The target is a bacterial acyl carrier protein.

Target sequence: MKNYICEIFAHNVGLSPSEIFENDLTLSEIIAHSDNLHNSIDLMEVFAKTANIIEKEYGVNVRLPAFSLDTPISKVLEVFLLETQKV

Starting nanobody, numbered sequentially along its chain: QVQLVESGGGLVQAGGSLRLSCAASGRTSSIYLMAWFRQAPGKEREFVAAVDRDGSTRYADSVKGRFTISRDNAKNTVFLQMNSLKPEDTAVYYCAADEGWVSYNDPDFFNYWGQGTQVTVSS

Structure prediction before any mutation:
């Protein structure tokens, strides 16, 4: 599940998984490196789309909190994965 | 925990303007996303505009260029400036808010709602 979430997210932001996760980019850095994202509401929408795909395929309910843009992607993934384990 | 109260609705001639307000009270520091939706008689509730805490905005195509959403974080208030109003804009306008990252145009994901304010645009 974790690798699949990472692939979906990387595809939607238009960056490789290695660019994002090996460097542990912050959300603001992801916006800055992505040609697909221009602001925080674009990034929020990508996470919502990623969550919807996981919800449909795994039958889980994912409800993400808001994150500050200085949050590293590793922390966001940790929260995302915890949400997939809730019933 | 969060209460939303809309105001500023009313009757207006086509081509006119109205400014809607939505005041939030309660645990308002947790609000990330605020939005306006509208519902005409016999229709489903539809997205109008959204603004996040950072000031980023989105609009439905039908209102782009005519409506402007803005947010005063200090007063926990969101506004909808509606210009060049058309009879098709007649609806009950609802303020909505959420604490998390949700799809901004899907009403099912918003936790907090106002009671609605009627906007009527006459020809």
């Amino acid at each position: 599940m974790k690798n699949y979430i990472c692939e979906i997210f990387a595809h939607n932001v238009g960056l490789s998984p290695s660019e994002i996760f090996e460097n542990d980019l912050t959300l603001s850095e992801i916006i800055a490196h992505s040609d697909n994202l221009h602001n925080s509401i674009d990034l929020m929408e990508v996470f919502a789309k990623t969550a919807n795909i996981i919800e449909k395929e795994y039958g889980v309910n994912v409800r993400l909190p808001a994150f500050s843009l200085d949050t590293p992607i590793s922390k966001v993934l940790e929260v995302f994965l915890l949400e997939t384990q809730k019933v | 925990q969060v209460q939303l109260v809309e105001s500023g609705g009313g009757l207006v001639q086509a081509g006119g303007s109205l400014r809607l307000s939505c005041a939030a009270s309660g645990r308002t520091s947790s609000i990330y996303l605020m939005a306006w939706f509208r519902q005409a008689p016999g229709k489903e509730r539809e997205f109008v505009a959204a603004v996040d805490r950072d000031g980023s905005t989105r609009y439905a195509d039908s209102v782009k260029g005519r409506f402007t959403i803005s947010r005063d974080n200090a007063k926990n208030t969101v506004f909808l400036q509606m210009n060049s109003l058309k009879p098709e804009d007649t609806a009950v306008y609802y303020c909505a808010a959420d604490e998390g990252w949700v799809s901004y145009n899907d009403p099912d994901f918003f936790n907090y709602w106002g009671q609605g304010t009627q906007v009527t645009v006459s020809s």

Every structure and binding outcome here is predicted by computation, not measured.

## Trp101 to Tyr

The predicted affinity of the Trp101 to Tyr variant rises above that of the starting sequence. In CDR3, tryptophan touches the target's Leu27, Leu43, Met44, Phe47, Ala66 and Phe67, and its backbone hydrogen-bonds to that of Leu64. Tyrosine gives up Leu27 and Leu43 but adds a hydrogen bond to the Phe67 backbone, which may outweigh the lost packing. This variant becomes the parent sequence.

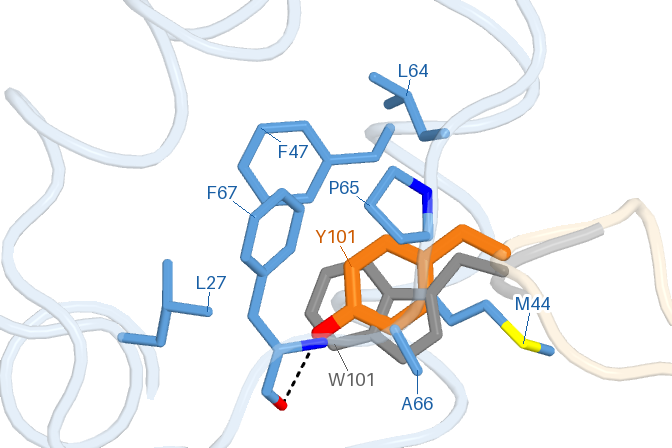
Trp101 (gray) to Tyr (orange), with target residues including Met44, Phe47 and Phe67 in blue. Only one of the repeated predictions is pictured each time, with dashes for its possible hydrogen bonds; the text follows the consensus of the predictions, so the two can differ.

## Tyr101 to Phe

Against the target, the Tyr101 to Phe form is predicted to perform far worse than the parent sequence. No reliable binding pose emerges. Phenylalanine lacks only the hydroxyl, suggesting that a ring smaller than tryptophan's needs the hydrogen bond to target Phe67.

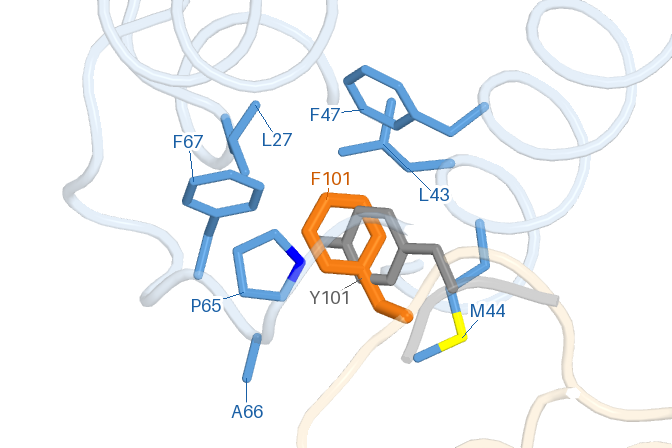
Tyr101 to Phe, with target Met44, Phe47 and Phe67.

## Ser103 to Leu

Taken alone, Ser103 to Leu is expected to make binding much weaker than in the parent sequence. This CDR3 serine hydrogen-bonds to target Glu45. The variant cannot be placed confidently, but a nonpolar side chain is plausibly a poor partner for that carboxylate.

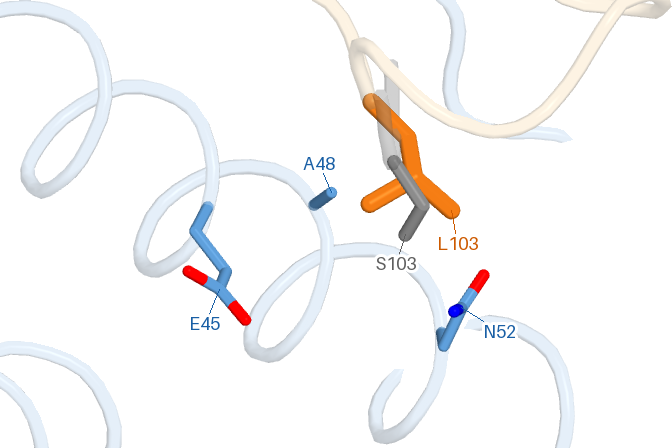
Ser103 to Leu, with target Glu45, Ala48 and Asn52.

## Leu33 to Tyr

For Leu33 to Tyr, the direction of predicted binding is sharply downward. Leucine in CDR1 rests against target Met44. A larger ring may crowd this spot, although there is no dependable pose to confirm it.

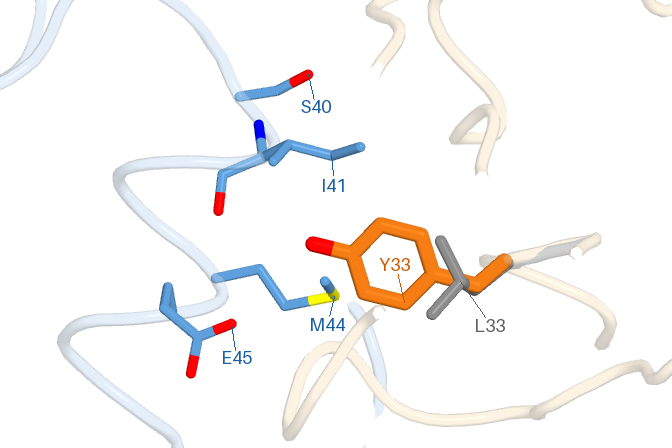
Leu33 to Tyr, overlaid on the parent pose, with target Ile41 and Met44.

## Thr57 to Gln

Consider Thr57 to Gln, which leaves predicted binding about the same. Either residue at this CDR2 position only grazes target Asn39 and Ile41, so there seems little to gain or lose. The parent sequence keeps threonine.

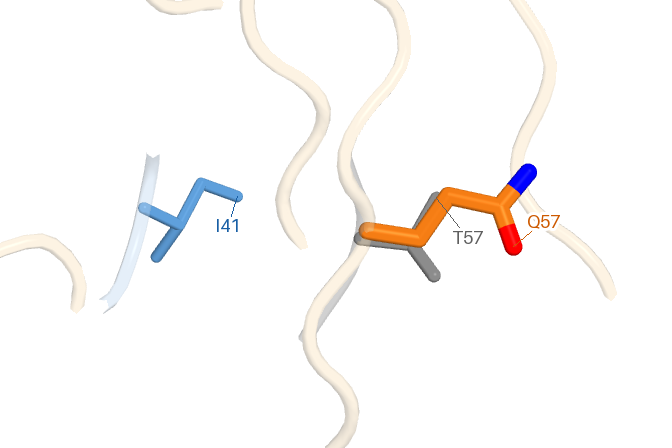
Thr57 to Gln, with target Ile41.

## Asp52 to Ile and Arg58 to Lys

With Asp52 to Ile and Arg58 to Lys, both in CDR2, computed affinity climbs above that of the parent sequence. Aspartate hydrogen-bonds to target Ser40 and the Ile41 backbone. Isoleucine trades these bonds for packing across Ser40, Ile41 and Met44, while binder Asp54 picks up a bond to Ser40. Lysine preserves arginine's contact with target Ile41 and its salt bridge to Asp42. Better nonpolar coverage may help, but this comparison cannot divide the credit. Both substitutions are carried forward.

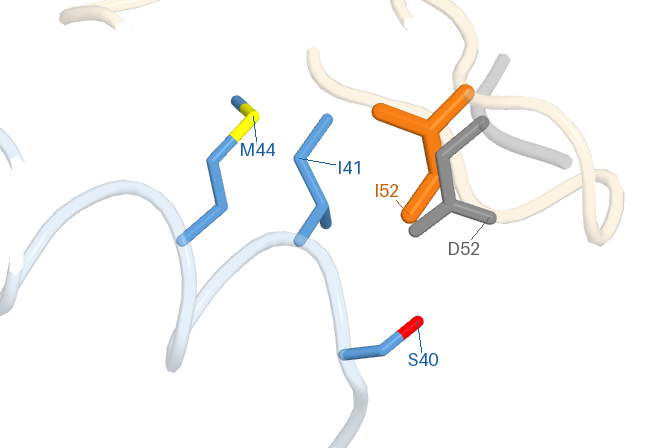
Asp52 to Ile, with target Ser40, Ile41 and Met44.

## Gly100 to His and Asn105 to Asp

The form combining Gly100 to His and Asn105 to Asp performs far worse than the parent sequence in prediction, and its pose is uncertain. In the parent CDR3, Gly100 skims target Met44 and Leu64 through Ala66, while Asn105 makes no lasting contact. Histidine may not fit, though the added negative charge could also be responsible.

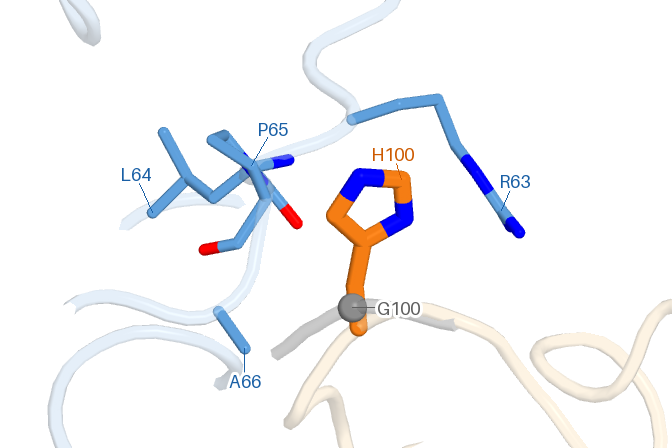
Gly100 to His, overlaid on the parent pose, with target Arg63 through Ala66.

## Leu33 to Phe and Ser56 to Asp

Taken together, Leu33 to Phe and Ser56 to Asp are expected to loosen binding greatly. Phenylalanine reaches target Ile41 as well as Met44, and the CDR2 aspartate adds hydrogen bonds to target Ser40. However, binder Ile52 and Asp54 lose their contacts with Ser40, and Tyr101 loses its bond to target Phe67. The new contacts apparently do not repay those displaced.

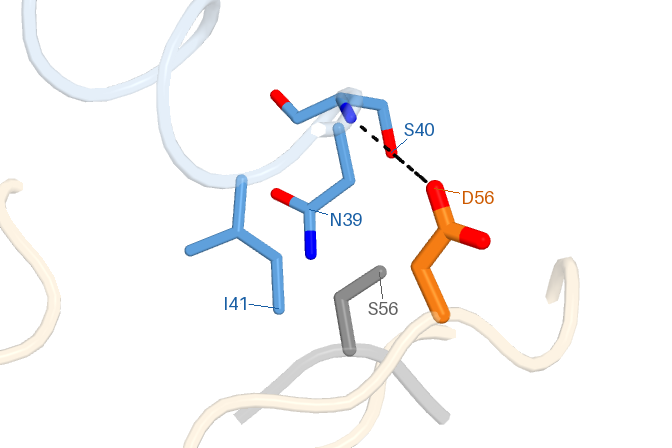
Ser56 to Asp, with target Asn39, Ser40 and Ile41.

## Gly100 to Asp and Tyr101 to Asn

For Gly100 to Asp with Tyr101 to Asn, predicted binding heads steeply downward. No convincing complex forms in the model. Losing the ring against target Met44 and Phe47 is a likely cost, as is placing a charge beside this nonpolar patch.

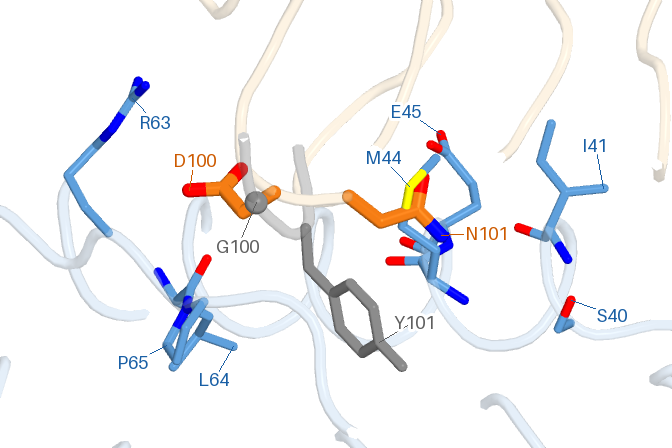
Gly100 to Asp and Tyr101 to Asn, overlaid on the parent pose, with target Met44, Arg63 and Leu64.

## Tyr101 to Val

Consider Tyr101 to Val, which greatly worsens modelled binding. Valine still touches target Met44 and keeps the backbone bond to Leu64, but no longer reaches Phe47, Ala66 or Phe67. Hydrophobic character without reach appears insufficient.

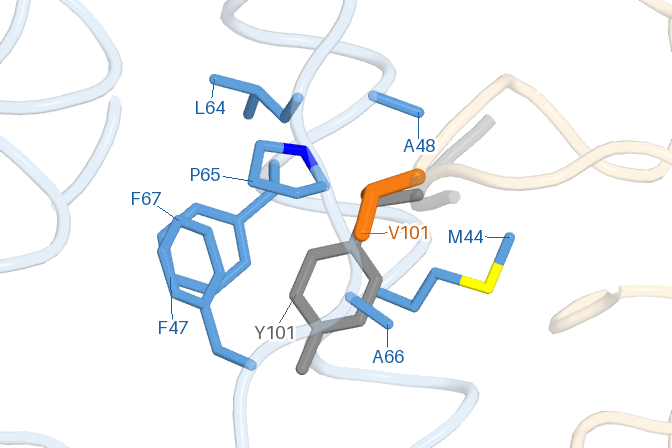
Tyr101 to Val, with target Met44, Phe47, Leu64 and Phe67.

## Phe109 to Arg

The predicted affinity of the Phe109 to Arg variant rises far above that of the parent sequence. This CDR3 phenylalanine offers only a backbone hydrogen bond to target Arg63. Arginine keeps it and adds a salt bridge to target Glu55, the likely source of the gain. Arg109 joins the parent sequence.

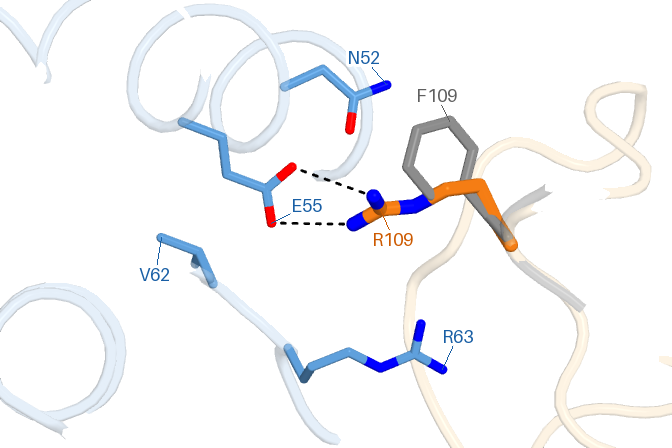
Phe109 to Arg, with target Glu55 and Arg63.

## Tyr101 to Lys and Tyr104 to Asn

Against the target, the form with Tyr101 to Lys and Tyr104 to Asn is predicted to fare much worse than the parent sequence. In the parent CDR3, Tyr104 lies against target Ile41, Met44 and Glu45, and Tyr101 also covers Met44. Removing both rings probably strips away central packing, though the variant has no trustworthy pose.

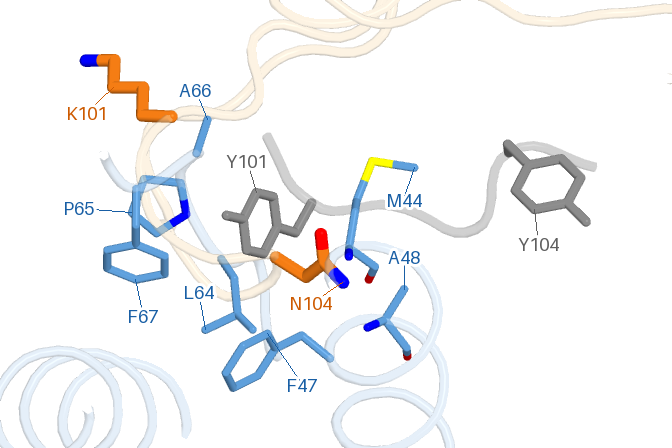
Tyr101 to Lys and Tyr104 to Asn, overlaid on the parent pose, with target Met44, Phe47 and Phe67.

## Lys58 to Arg

Taken alone, the reversion Lys58 to Arg is expected to bind less tightly than the parent sequence. Both residues touch target Ile41 and pair with Asp42. Elsewhere, binder Ser56 loses contact with target Asn39, and binder Ser103 and Tyr104 lose hydrogen bonds to target Glu45. Lysine may therefore let the surrounding loops seat better.

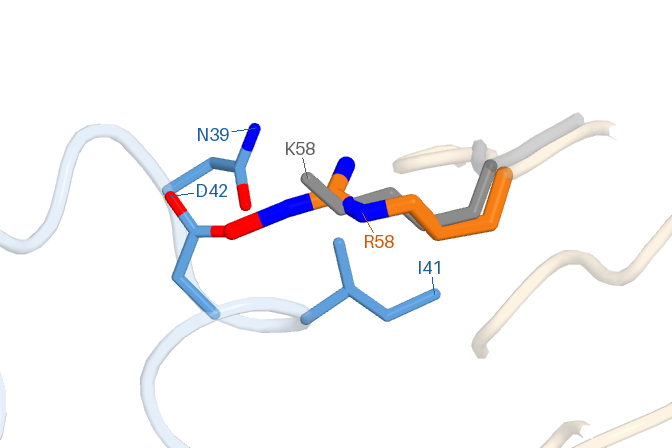
Lys58 to Arg, with target Asn39, Ile41 and Asp42.

## Ser56 to Pro and Arg109 to Met

For Ser56 to Pro with Arg109 to Met, the direction of computed binding is strongly downward. The pose shifts and neither new residue holds a contact, so position 56 leaves target Asn39 and Ile41, and position 109 leaves Glu55 and Arg63. The lost charge, a proline-distorted CDR2, or both could be responsible.

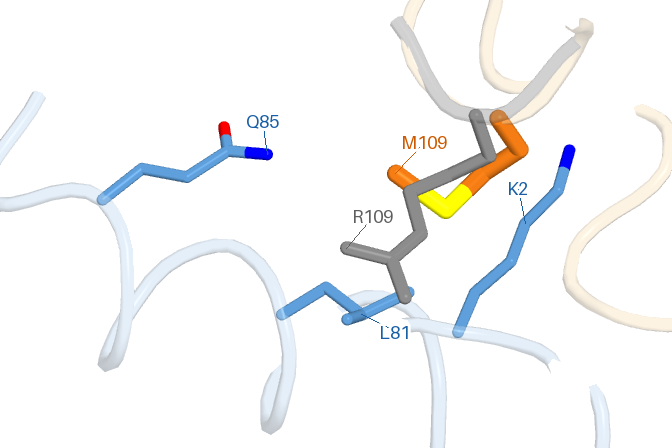
Arg109 to Met, with the parent binder overlaid on the new pose, and target Lys2, Leu81 and Gln85.

## Asp54 to Arg

Consider Asp54 to Arg, which severely weakens predicted binding. The CDR2 aspartate hydrogen-bonds to target Ser40. A long, positive side chain is presumably a poor replacement for this short acceptor, but the variant's placement is too uncertain to tell.

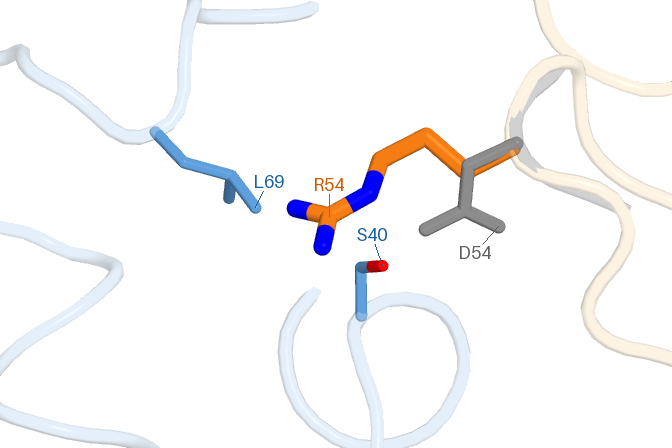
Asp54 to Arg, overlaid on the parent pose, with target Ser40 and Leu69.

## Tyr104 to Ser and Arg109 to Gln

With Tyr104 to Ser and Arg109 to Gln, modelled affinity sinks far below that of the parent sequence. Serine merely brushes target Glu45, and glutamine bonds to target Arg63 but forfeits the Glu55 salt bridge. Binder Tyr101 gains contacts with target Ile41 and Glu45, yet binder Tyr32, Leu33 and Ile52 all part from Met44. Either substitution could contribute to the decline.

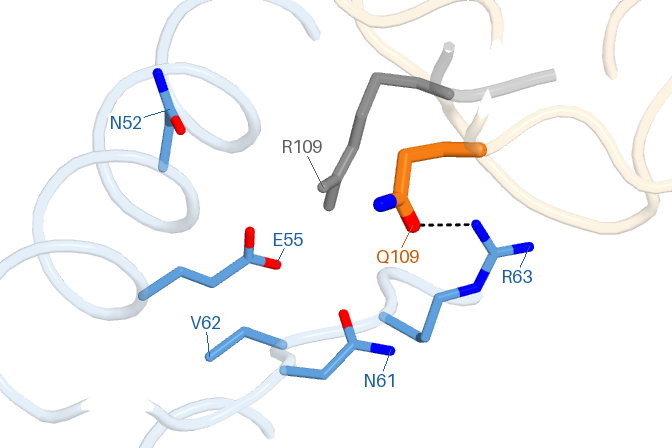
Arg109 to Gln, with target Glu55 and Arg63.

## Asp98 to Asn

The Asp98 to Asn form is predicted to perform on a par with the parent sequence. The CDR3 salt bridge to target Arg63 disappears, as do the bond from binder Arg109 to Arg63 and the contact of binder Tyr104 with target Met44. The contacts do not explain this tolerance. The parent sequence keeps aspartate.

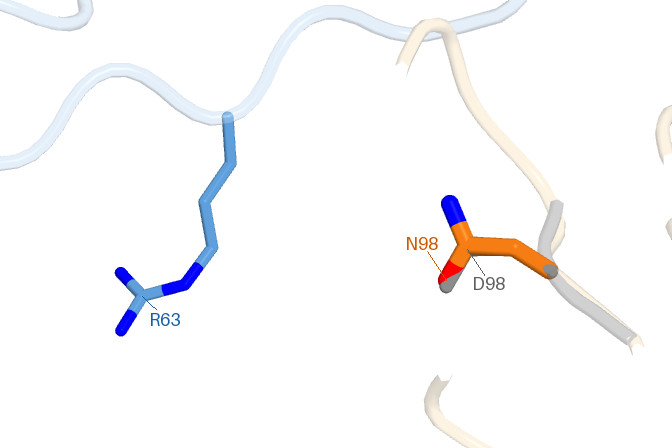
Asp98 to Asn, with target Arg63.

## What the target wants from a binder

The best design carries Asp52 to Ile, Arg58 to Lys, Trp101 to Tyr and Phe109 to Arg. It is predicted to bind far better than the starting nanobody, with a confidently modelled interface.

Final sequence: QVQLVESGGGLVQAGGSLRLSCAASGRTSSIYLMAWFRQAPGKEREFVAAVIRDGSTKYADSVKGRFTISRDNAKNTVFLQMNSLKPEDTAVYYCAADEGYVSYNDPDRFNYWGQGTQVTVSS

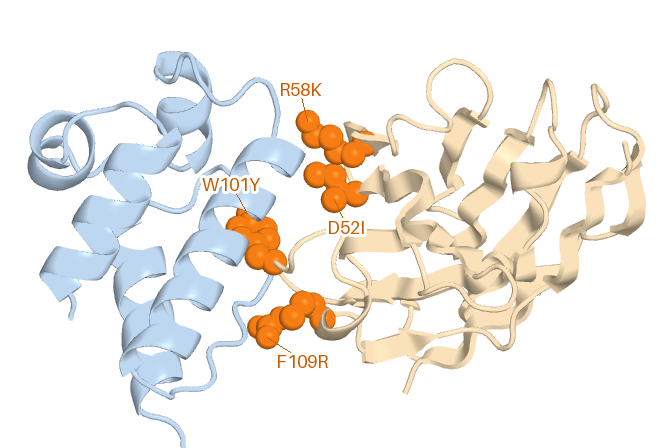
The final complex, with the target pale blue, the binder pale orange and the substituted side chains as orange spheres.

The predictions favor nonpolar packing around target Met44, supplied by binder Tyr32, Leu33, Ile52, Tyr101 and Tyr104. Position 101 does best with tyrosine, which both reaches target Phe47 and hydrogen-bonds to the Phe67 backbone. Around this core, they favor positive side chains facing the target's acids, with Lys58 at Asp42 and especially Arg109 at Glu55. Short polar residues complete the interface, with binder Asp54 at target Ser40 and binder Ser103 at target Glu45.

The predictions disfavor aromatic rings at binder position 33, arginine at 54 or 58, phenylalanine or valine at 101, and leucine at 103. Substitutions at 56, 100, 104 and 105 also fare poorly, but appear only in pairs, so their individual costs remain unknown. Glutamine at 57 and asparagine at 98 are tolerated without predicted benefit.